# Antibody variants against a plasmid stabilization system protein

The target is a plasmid stabilization system protein from Alphaproteobacteria. The site is mostly helical, with a short connecting loop, and mixes hydrophobic side chains with charged and polar ones.

Target sequence: MTYRIIFSPEAEEDLIGIYRFVSQRSGRDLALGYVQRIEAYCRGFATFPKRGTCRDDLAPNTRLVGFERRVMIAFHIDGDLVVFDRILYGGRSLDRLSDDED

Starting antibody Fv: VH: QVQLVQSGAEVKKPGASVKVSCKASGYTFTSYWINWVRQAPRQGLEWMGMINPGDGKTRYAQKFKDRVTMTRDTSTSTVYMELSSLRSEDTAVYYCARLGPPSPIDGIDYWGQGTLVTVSS VL: DIVMTQTPLSLSVTPGQPASISCRSSESVNLLGRVDLLYWYLHKPGQPPQLLIYLASNRASGVPDRFSGSGSGTDFTLKISRVEAEDVGVYYCMQGLKDPDTFGGGTKVEIK

Here is the predicted structure of the unmutated complex.
């Protein structure tokens, strides 16, 4: 069974933000490779997407999974869709998102 | 107002080195990478490398990696670019340029006035 | 390295007439399908280069609205709707997606 992968507008902005942050600190080539690996990992959820830890306390049907120790990915499954809600770098959590974005 | 003020023109012999300075003002010096870009006569702009003034990290274009050194002095808000083993084809105007904030620009936003380096035998 | 190709090499324009400059990249400068890291600069005689357009289509602060950028992926255009004498100089595109940042060869704009 193959699911369709959707990135929310917020998750797309999160990926761009990671690119910008890493490129400013470590250069464009490293940053580009890093965000491409994150995106590829997310697209791999097209098969066997029921991974990570259920966090219904954050939002209904939300799952969290880590990527390479510094990225936290929030997503949910809706029928045949896997929807990536947030992609957070540097130890940011969903419970701090409004403060960090100001 | 962001300003990048560079050292004056230099004339060098082949085989010598040159060190160009770029003094930043009007912003937090350590928060923005500084690029170095050159323009030879009748040619386009060529990126040479960049330095992060916060931690001193550098990235050099492959063409220049064996001859270029970029440094900074946080106490004077100044970056330096040193190019060694000069050749006549290194005659150019050398610019420092700030990498703008990740949002909204995310690219070079302010340039120094340029420093003419002439290499003549 | 990403090669940036500008055309034409020069333009001679009657004041008040439009001008158009093309920039093509050897590979896409689009980040993750969302934003083109493409920039336009004007180098006027006796001044440092100045940023005109960032992220393909956004005018930098203080840039007149007669300047506009368009395009995506590998094919980009800078347009000047009515060229004025103060627009004389060399225009460069630049990509900022991959190291090294690379520039087009430049387009010299002159008044005829």
């Amino acid at each position: 069974m193959t699911y369709r992968i959707i990135f929310s507008p917020e998750a797309e902005e999160d990926l761009i933000g990671i690119y910008r942050f890493v490129s400013q600190r470590s250069g464009r080539d490293l940053a580009l490779g890093y965000v491409q690996r994150i995106e590829a990992y997310c697209r791999g959820f097209a098969t066997f997407p029921k991974r990570g830890t259920c966090r219904d306390d954050l939002a209904p049907n939300t799952r969290l999974v880590g990527f390479e120790r510094r990225v936290m990915i929030a997503f949910h499954i809706d029928g045949d869709l896997v929807v990536f809600d947030r992609i957070l770098y540097g130890g940011r959590s969903l419970d701090r998102l409004s403060d960090d974005e100001d | 107002q962001v300003q990048l003020v560079q050292s004056g023109a230099e004339v060098k012999k082949p085989g010598a080195s040159v060190k160009v300075s770029c003094k930043a003002s009007g912003y937090t010096f350590t928060s923005y990478w500084i690029n170095w870009v050159r323009q030879a006569p009748r040619q386009g702009l060529e990126w040479m490398g960049m330095i992060n003034p916060g931690d001193g990290k550098t990235r050099y274009a492959q063409k220049f990696k064996d001859r270029v050194t970029m440094t900074r002095d946080t106490s004077t808000s100044t970056v330096y670019m040193e190019l060694s083993s000069l050749r006549s084809e290194d005659t150019a105007v050398y610019y420092c340029a700030r990498l703008g904030p990740p949002s909204p620009i995310d690219g070079i936003d302010y340039w120094g006035q340029g420093t003419l380096v002439t290499v003549s035998s | 390295d990403i090669v940036m190709t500008q055309t034409p090499l020069s333009l001679s324009v009657t004041p008040g007439q439009p001008a158009s400059i093309s920039c093509r990249s050897s590979e896409s400068v689009n980040l993750l399908g969302r934003v083109d890291l493409l920039y336009w600069y004007l180098h006027k005689p006796g001044q440092p280069p100045q940023l005109l357009i960032y992220l393909a289509s956004n005018r930098a602060s203080g840039v007149p609205d007669r300047f506009s950028g368009s395009g995506s992926g590998t094919d980009f255009t800078l347009k000047i709707s009515r060229v004025e004498a103060e627009d004389v100089g060399v225009y460069y595109c630049m990509q900022g997606l991959k190291d090294p940042d690379t520039f087009g060869g430049g387009t010299k704009v002159e008044i005829k």

All structures and effects described here come from computation, and none has been measured experimentally. Antibody residues carry H: for the heavy chain or L: for the light chain, and are numbered sequentially along each. Residues without a prefix belong to the target. Each mutant is compared with the parent sequence, meaning the best design up to that point.

## 1. Position L:101

Replacing L:aspartate 101 with asparagine is predicted to strengthen binding. This CDR-L3 residue trades a salt bridge with Arg28 for a hydrogen bond. H:Met50 also comes to rest against Arg28, while H:Pro102 leaves Gln24 and some CDR-L3 backbone hydrogen bonds disappear. A negative charge seems unnecessary here, and the mutant becomes the parent sequence.

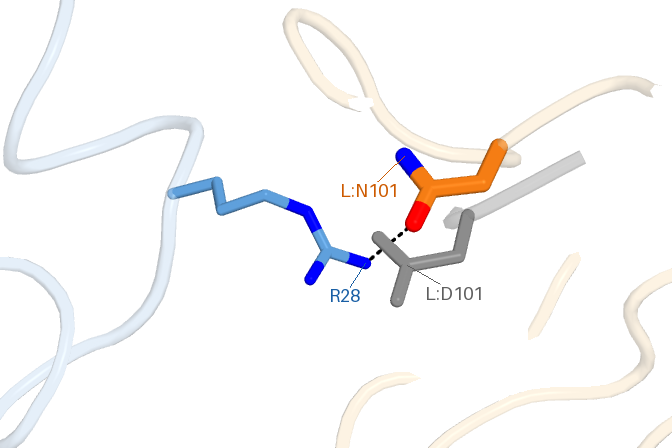
L:aspartate 101 to asparagine beside Arg28, with the old side chain gray, the new one orange and target residues blue. Here and below, any dashes link polar atoms that lie close in one sampled model; the discussion ignores those that don't recur across predictions.

## 2. Position L:31

Changing L:leucine 31 to phenylalanine brings a large predicted loss. In CDR-L1, the leucine lies against Ile16 and Tyr19. A rigid ring may be too bulky there, but the mutant cannot be placed reliably on the target, so the cause is uncertain.

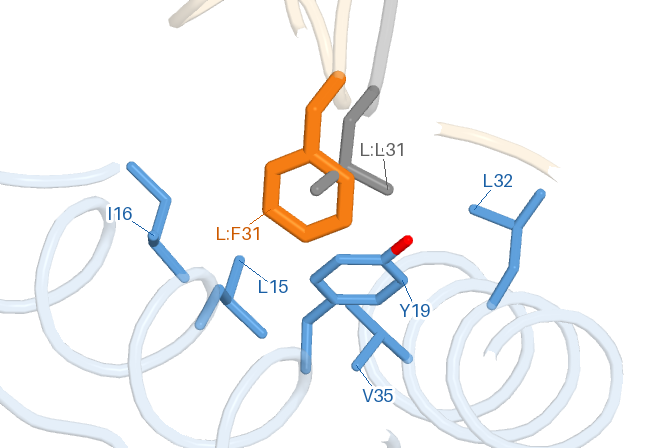
L:leucine 31 to phenylalanine, with Leu15, Ile16, Tyr19, Leu32 and Val35.

## 3. Position L:98

The replacement of L:lysine 98 by tryptophan is predicted to weaken binding sharply. The CDR-L3 lysine contacts target Leu32, presumably through its hydrocarbon stem. No dependable bound structure emerges for the mutant, so contacts cannot explain the result.

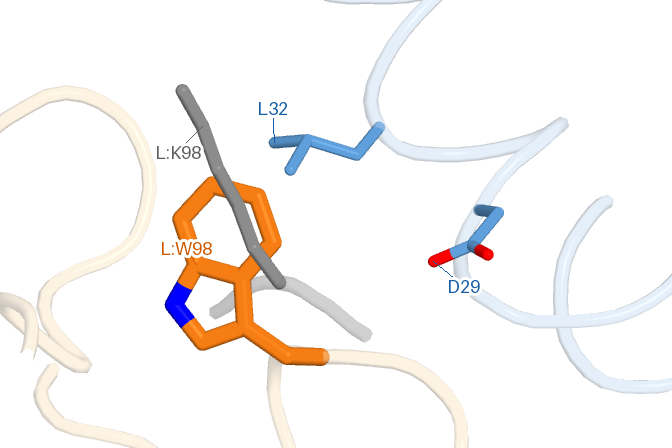
L:lysine 98 to tryptophan near Asp29 and Leu32.

## 4. Position L:31

With L:leucine 31 changed to lysine, predicted affinity is much lower. The mutant's placement is too uncertain to show what becomes of the packing against Ile16 and Tyr19. Together with the phenylalanine result, this suggests a preference for a moderately sized, uncharged aliphatic group.

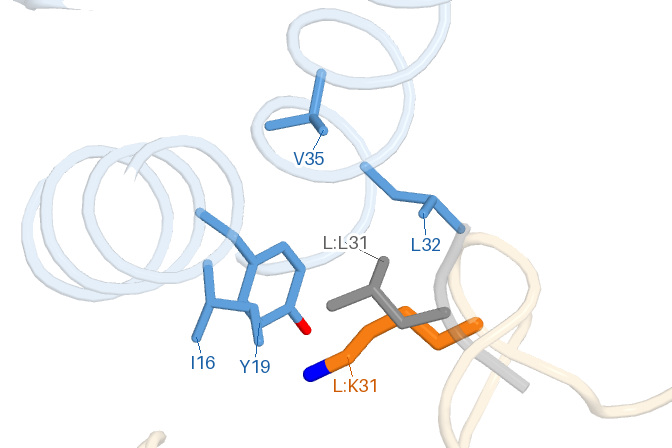
L:leucine 31 to lysine, with Ile16, Tyr19, Leu32 and Val35.

## 5. Position H:106

Changing H:aspartate 106 to glycine is predicted to destabilize the complex greatly. The CDR-H3 aspartate lies against Arg20, forms a salt bridge with it and hydrogen-bonds to Gln24. Glycine holds no lasting contact, and gains elsewhere, including H:Arg59 against Gly27, apparently fail to compensate. Added loop flexibility may also contribute.

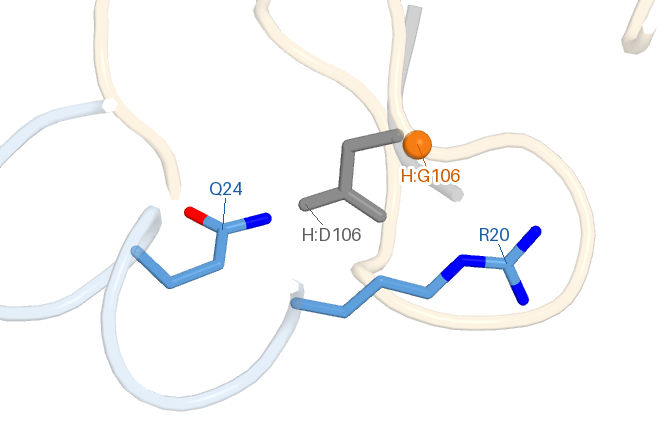
H:aspartate 106 to glycine near Arg20 and Gln24.

## 6. Position L:101

Changing L:asparagine 101 to leucine is predicted to boost binding. The hydrogen bond to Arg28 gives way to packing against the same residue. Arginine offers a hydrocarbon stem and a flat face as well as a charge, and the progression from aspartate through asparagine to leucine suggests that nonpolar contact suits this position. The leucine is carried forward.

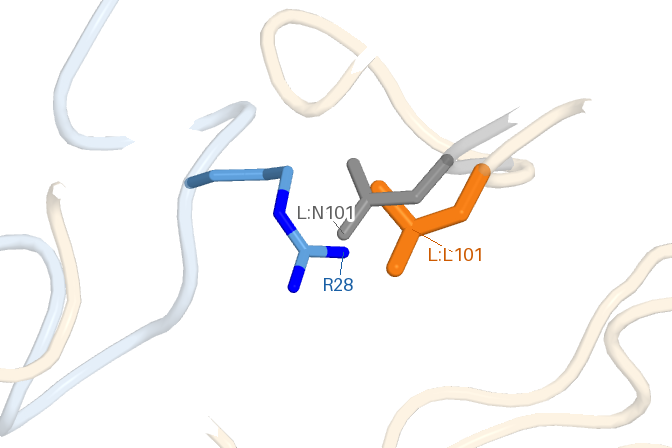
L:asparagine 101 to leucine beside Arg28.

## 7. Position L:34

Predicted affinity is essentially unchanged on going from L:arginine 34 to leucine. This CDR-L1 position still touches Glu12 and Ile16 but loses its salt bridge with Glu12, while L:Leu32 gains contact with Glu39. The charge pair may add little, or the new packing may offset its loss. The parent sequence keeps arginine.

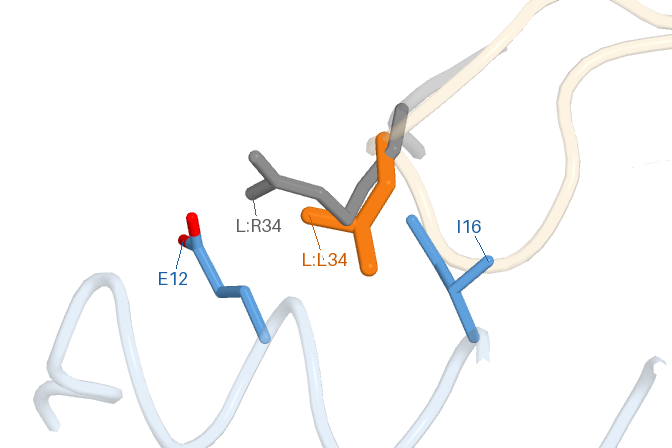
L:arginine 34 to leucine near Glu12 and Ile16.

## 8. Position L:32

A large predicted loss follows the change of L:leucine 32 to lysine. The lysine retains this CDR-L1 position's contacts with Leu15 and Val35, reaches Ile16 and forms a salt bridge with Glu39. The cost of bringing a charge into hydrophobic surroundings probably outweighs those additions.

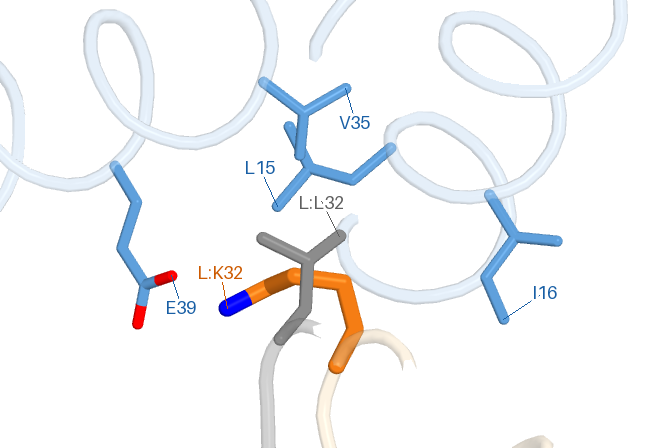
L:leucine 32 to lysine among Leu15, Ile16, Val35 and Glu39.

## 9. Position H:31

Changing H:serine 31 to glutamine is predicted to diminish binding. Either residue hydrogen-bonds to Gln24 through the CDR-H1 backbone, so the longer side chain adds no contact. Elsewhere, H:Lys57 loses its hydrogen bond to the Arg25 backbone, though that alone is an uncertain explanation.

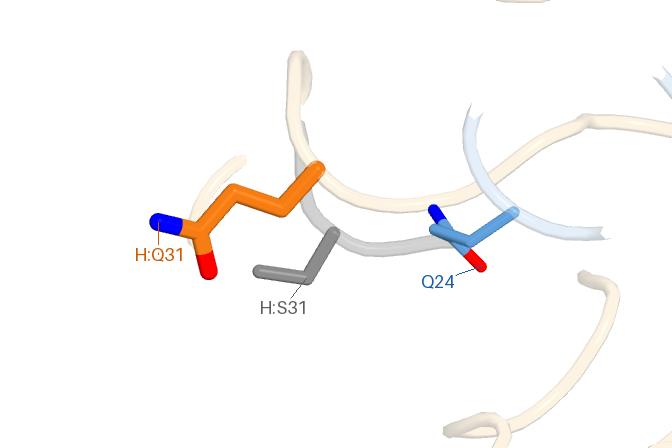
H:serine 31 to glutamine beside Gln24.

## 10. Position H:104

With H:proline 104 changed to leucine, predicted affinity is much higher. The proline touches Ser23, whereas the leucine has no persistent target contact. Elsewhere, H:Trp33 gains packing against Arg25, H:Met50 meets Gln24, and H:Asp55 forms a salt bridge with Arg25. Hydrogen bonds from H:Trp33 and H:Lys57 to the target backbone are lost, as is the contact of L:Arg34 with Ile16.

The benefit appears indirect: removing proline's backbone constraint may let CDR-H3 and its neighbors settle differently. This mutant becomes the parent sequence.

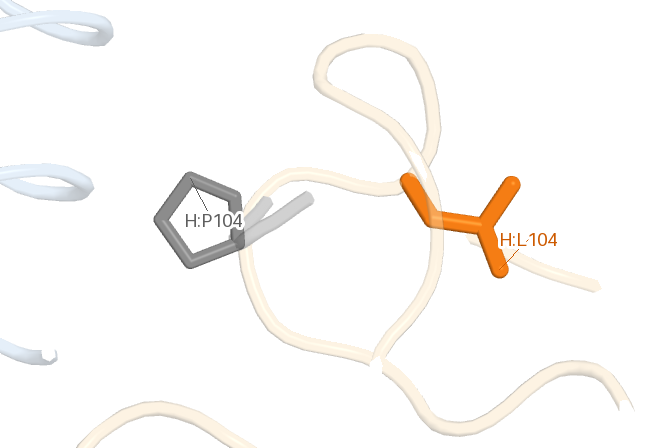
H:proline 104 to leucine, with the earlier binder superimposed on the new pose and no target residue near enough to draw.

## 11. Position H:106

Changing H:aspartate 106 to leucine leaves predicted binding about level. In the current parent sequence, the aspartate hydrogen-bonds to Ser23 and forms a salt bridge with Arg28. Leucine instead lies against Tyr19, Arg20, Gln24 and Arg28, and its backbone hydrogen-bonds to Arg28. H:Arg59 loses hydrogen bonds to the target backbone but also escapes the like charge of Arg28. These exchanges seem to balance, and aspartate stays.

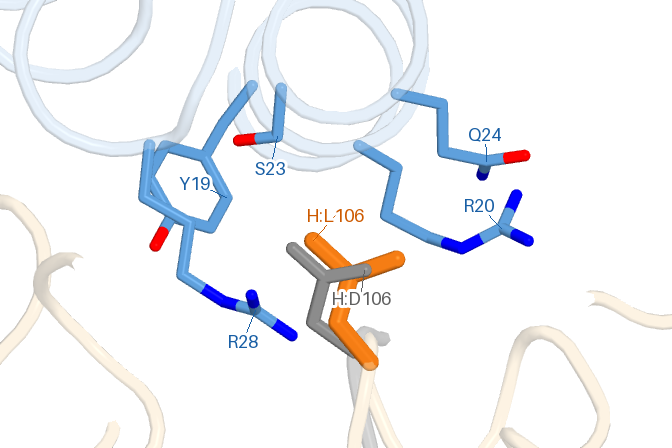
H:aspartate 106 to leucine among Tyr19, Arg20, Ser23, Gln24 and Arg28.

## 12. Position L:32

Going from L:leucine 32 to phenylalanine is predicted to weaken binding. The ring keeps contact with Leu15 and reaches Ile16 but gives up Val35 and Gln36. As lysine also fares poorly, the patch seems to select for leucine's shape as well as its nonpolar character.

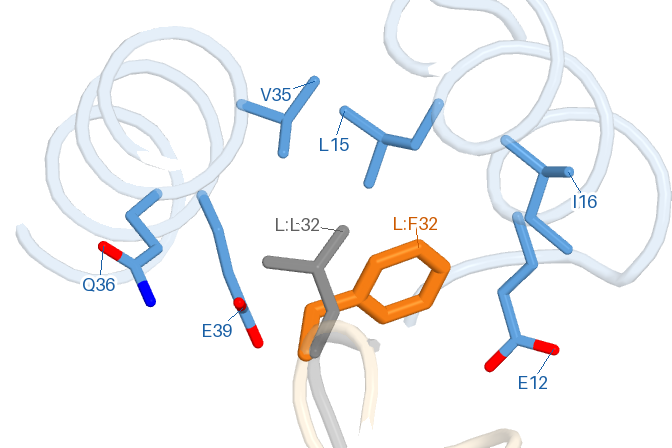
L:leucine 32 to phenylalanine, with target residues including Leu15, Ile16, Val35 and Gln36.

## 13. Position H:33

The change of H:tryptophan 33 to glutamine gives a predicted loss. The CDR-H1 ring rests against Gln24 and Arg25, whereas glutamine makes hydrogen bonds with Ser23, Gln24 and Arg28. H:Asn52 engages Arg25, but the H:Asp55 salt bridge and the packing by H:Met50 and H:Lys57 disappear. A broad aromatic surface may support this region better than polar bonds that compete with water.

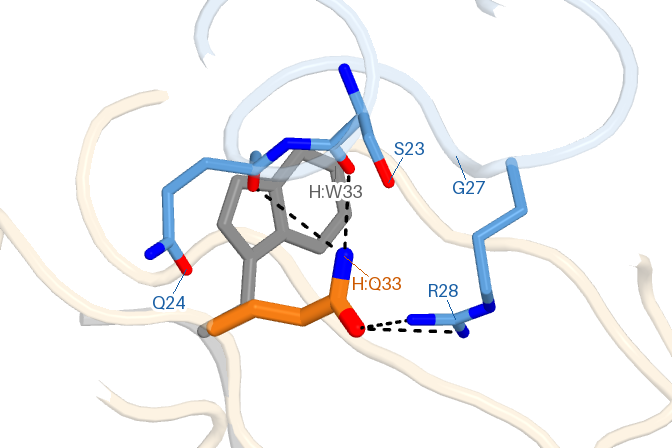
H:tryptophan 33 to glutamine near Ser23, Gln24, Gly27 and Arg28, with the earlier binder superimposed on the new pose.

## 14. Position H:106

Changing H:aspartate 106 to serine has little effect on predicted affinity. Serine hydrogen-bonds to Arg28 in place of the salt bridge and drops the bond to Ser23. H:Arg59 moves from Ser23, Gln24 and Arg28 to touch Ser26. Keeping some target contact at H:106 may matter more than charge, although glycine's loss comes from an earlier parent sequence. Aspartate is retained.

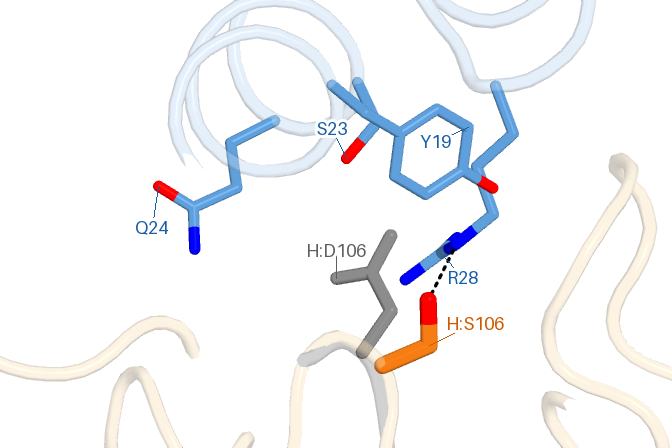
H:aspartate 106 to serine, with Tyr19, Ser23, Gln24 and Arg28.

## 15. Position H:100

The change of H:glycine 100 to serine is predicted to destabilize the complex severely. This CDR-H3 residue loses its backbone hydrogen bond to Arg20, and the antibody shifts on the target. H:Trp33 and H:Met50 lose their packing around Gln24 and Arg25, although H:Ser31 and H:Trp33 find new contacts. The loop may be unable to accommodate serine's hydroxyl in its original arrangement.

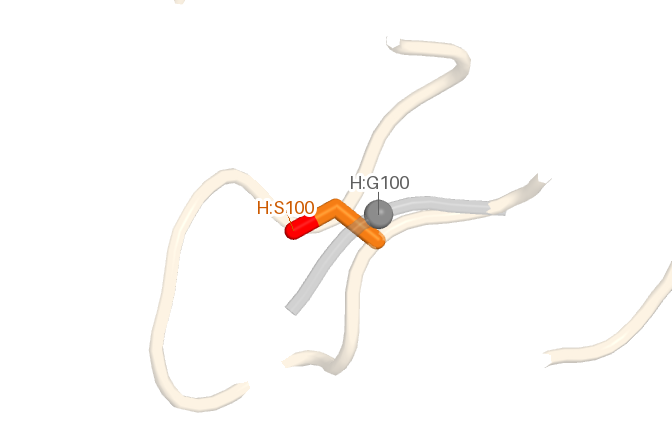
H:glycine 100 to serine, with the earlier binder superimposed on the new pose and no target residue near enough to draw.

## 16. Position L:99

Predicted affinity falls steeply on changing L:aspartate 99 to glycine. The CDR-L3 aspartate holds Arg28 through packing, a salt bridge and a hydrogen bond to its backbone. Glycine keeps only the bond from its own backbone to Asp29, and heavy-chain contacts rearrange. The hold on Arg28 appears to be worth more than relief from the nearby negative charge of Asp29.

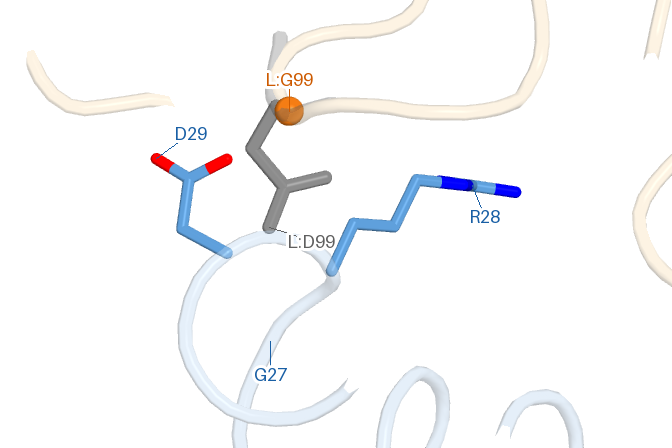
L:aspartate 99 to glycine beside Gly27, Arg28 and Asp29.

## 17. Position L:99

Changing L:aspartate 99 to glutamate is predicted to diminish binding greatly. Glutamate still touches Arg28 but loses the salt bridge and the hydrogen bonds to Arg28 and Asp29. Heavy-chain contacts with Gln24 and Arg25 also drop away. With glycine and glutamate both disfavored, aspartate's exact reach probably matters.

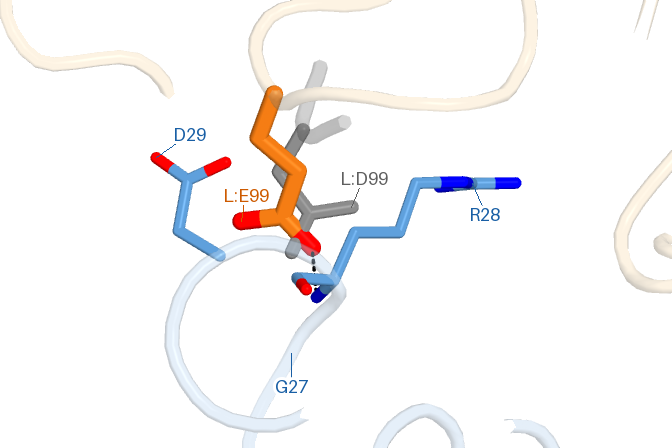
L:aspartate 99 to glutamate beside Gly27, Arg28 and Asp29.

## 18. Position H:100

Going from H:glycine 100 to alanine yields no clear predicted gain or loss. The backbone hydrogen bond to Arg20 survives, although H:Asp106 loses its bond to Ser23. A methyl group apparently fits, which points to the hydroxyl as serine's difficulty. The parent sequence keeps glycine.

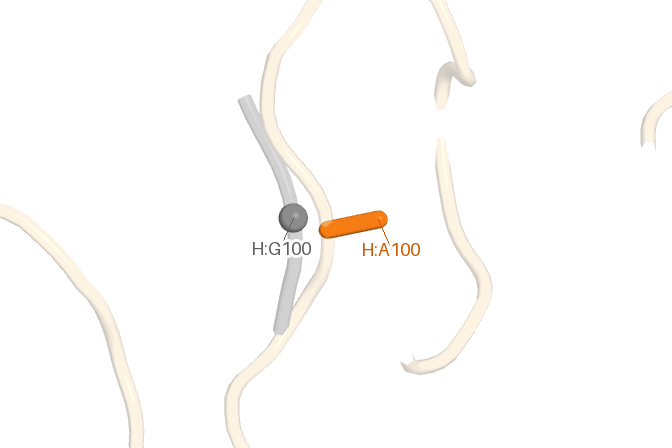
H:glycine 100 to alanine, with no target residue near enough to draw.

## The resulting design and what the predictions favor

The best design differs from the start by L:aspartate 101 to leucine and H:proline 104 to leucine, and its predicted affinity is much higher. Its interface is modelled with confidence.

Final sequence: VH: QVQLVQSGAEVKKPGASVKVSCKASGYTFTSYWINWVRQAPRQGLEWMGMINPGDGKTRYAQKFKDRVTMTRDTSTSTVYMELSSLRSEDTAVYYCARLGPPSLIDGIDYWGQGTLVTVSS VL: DIVMTQTPLSLSVTPGQPASISCRSSESVNLLGRVDLLYWYLHKPGQPPQLLIYLASNRASGVPDRFSGSGSGTDFTLKISRVEAEDVGVYYCMQGLKDPLTFGGGTKVEIK

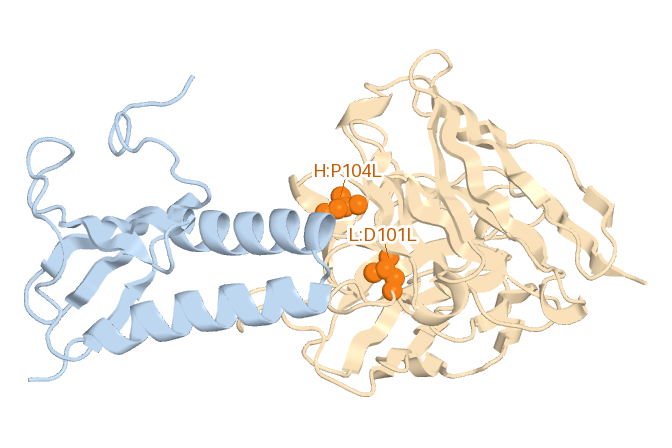
The whole final complex, with the target pale blue, the binder pale orange and side chains that differ from the start as orange spheres.

On the target's hydrophobic face, the predictions favor leucine at L:31 against Tyr19 and at L:32 against Leu15 and Val35. At Arg28 they favor the short acid of L:Asp99 alongside nonpolar packing from L:Leu101. Around Gln24 and Arg25 they favor the aromatic H:Trp33, accompanied by H:Met50 and H:Asp55.

In CDR-H3, glycine or alanine at H:100 preserves the backbone bond to Arg20, and leucine is preferred to proline at H:104, probably through loop shape. Charge appears optional at H:106, where aspartate, leucine and serine fare alike, and at L:34, where leucine matches arginine.

The predictions argue against lysine or phenylalanine at L:31 and L:32, tryptophan at L:98, glycine or glutamate at L:99, glutamine at H:31 or H:33, serine at H:100 and, in the background tested, glycine at H:106. In particular, they disfavor giving up well-fitted hydrophobic side chains to add salt bridges or hydrogen bonds.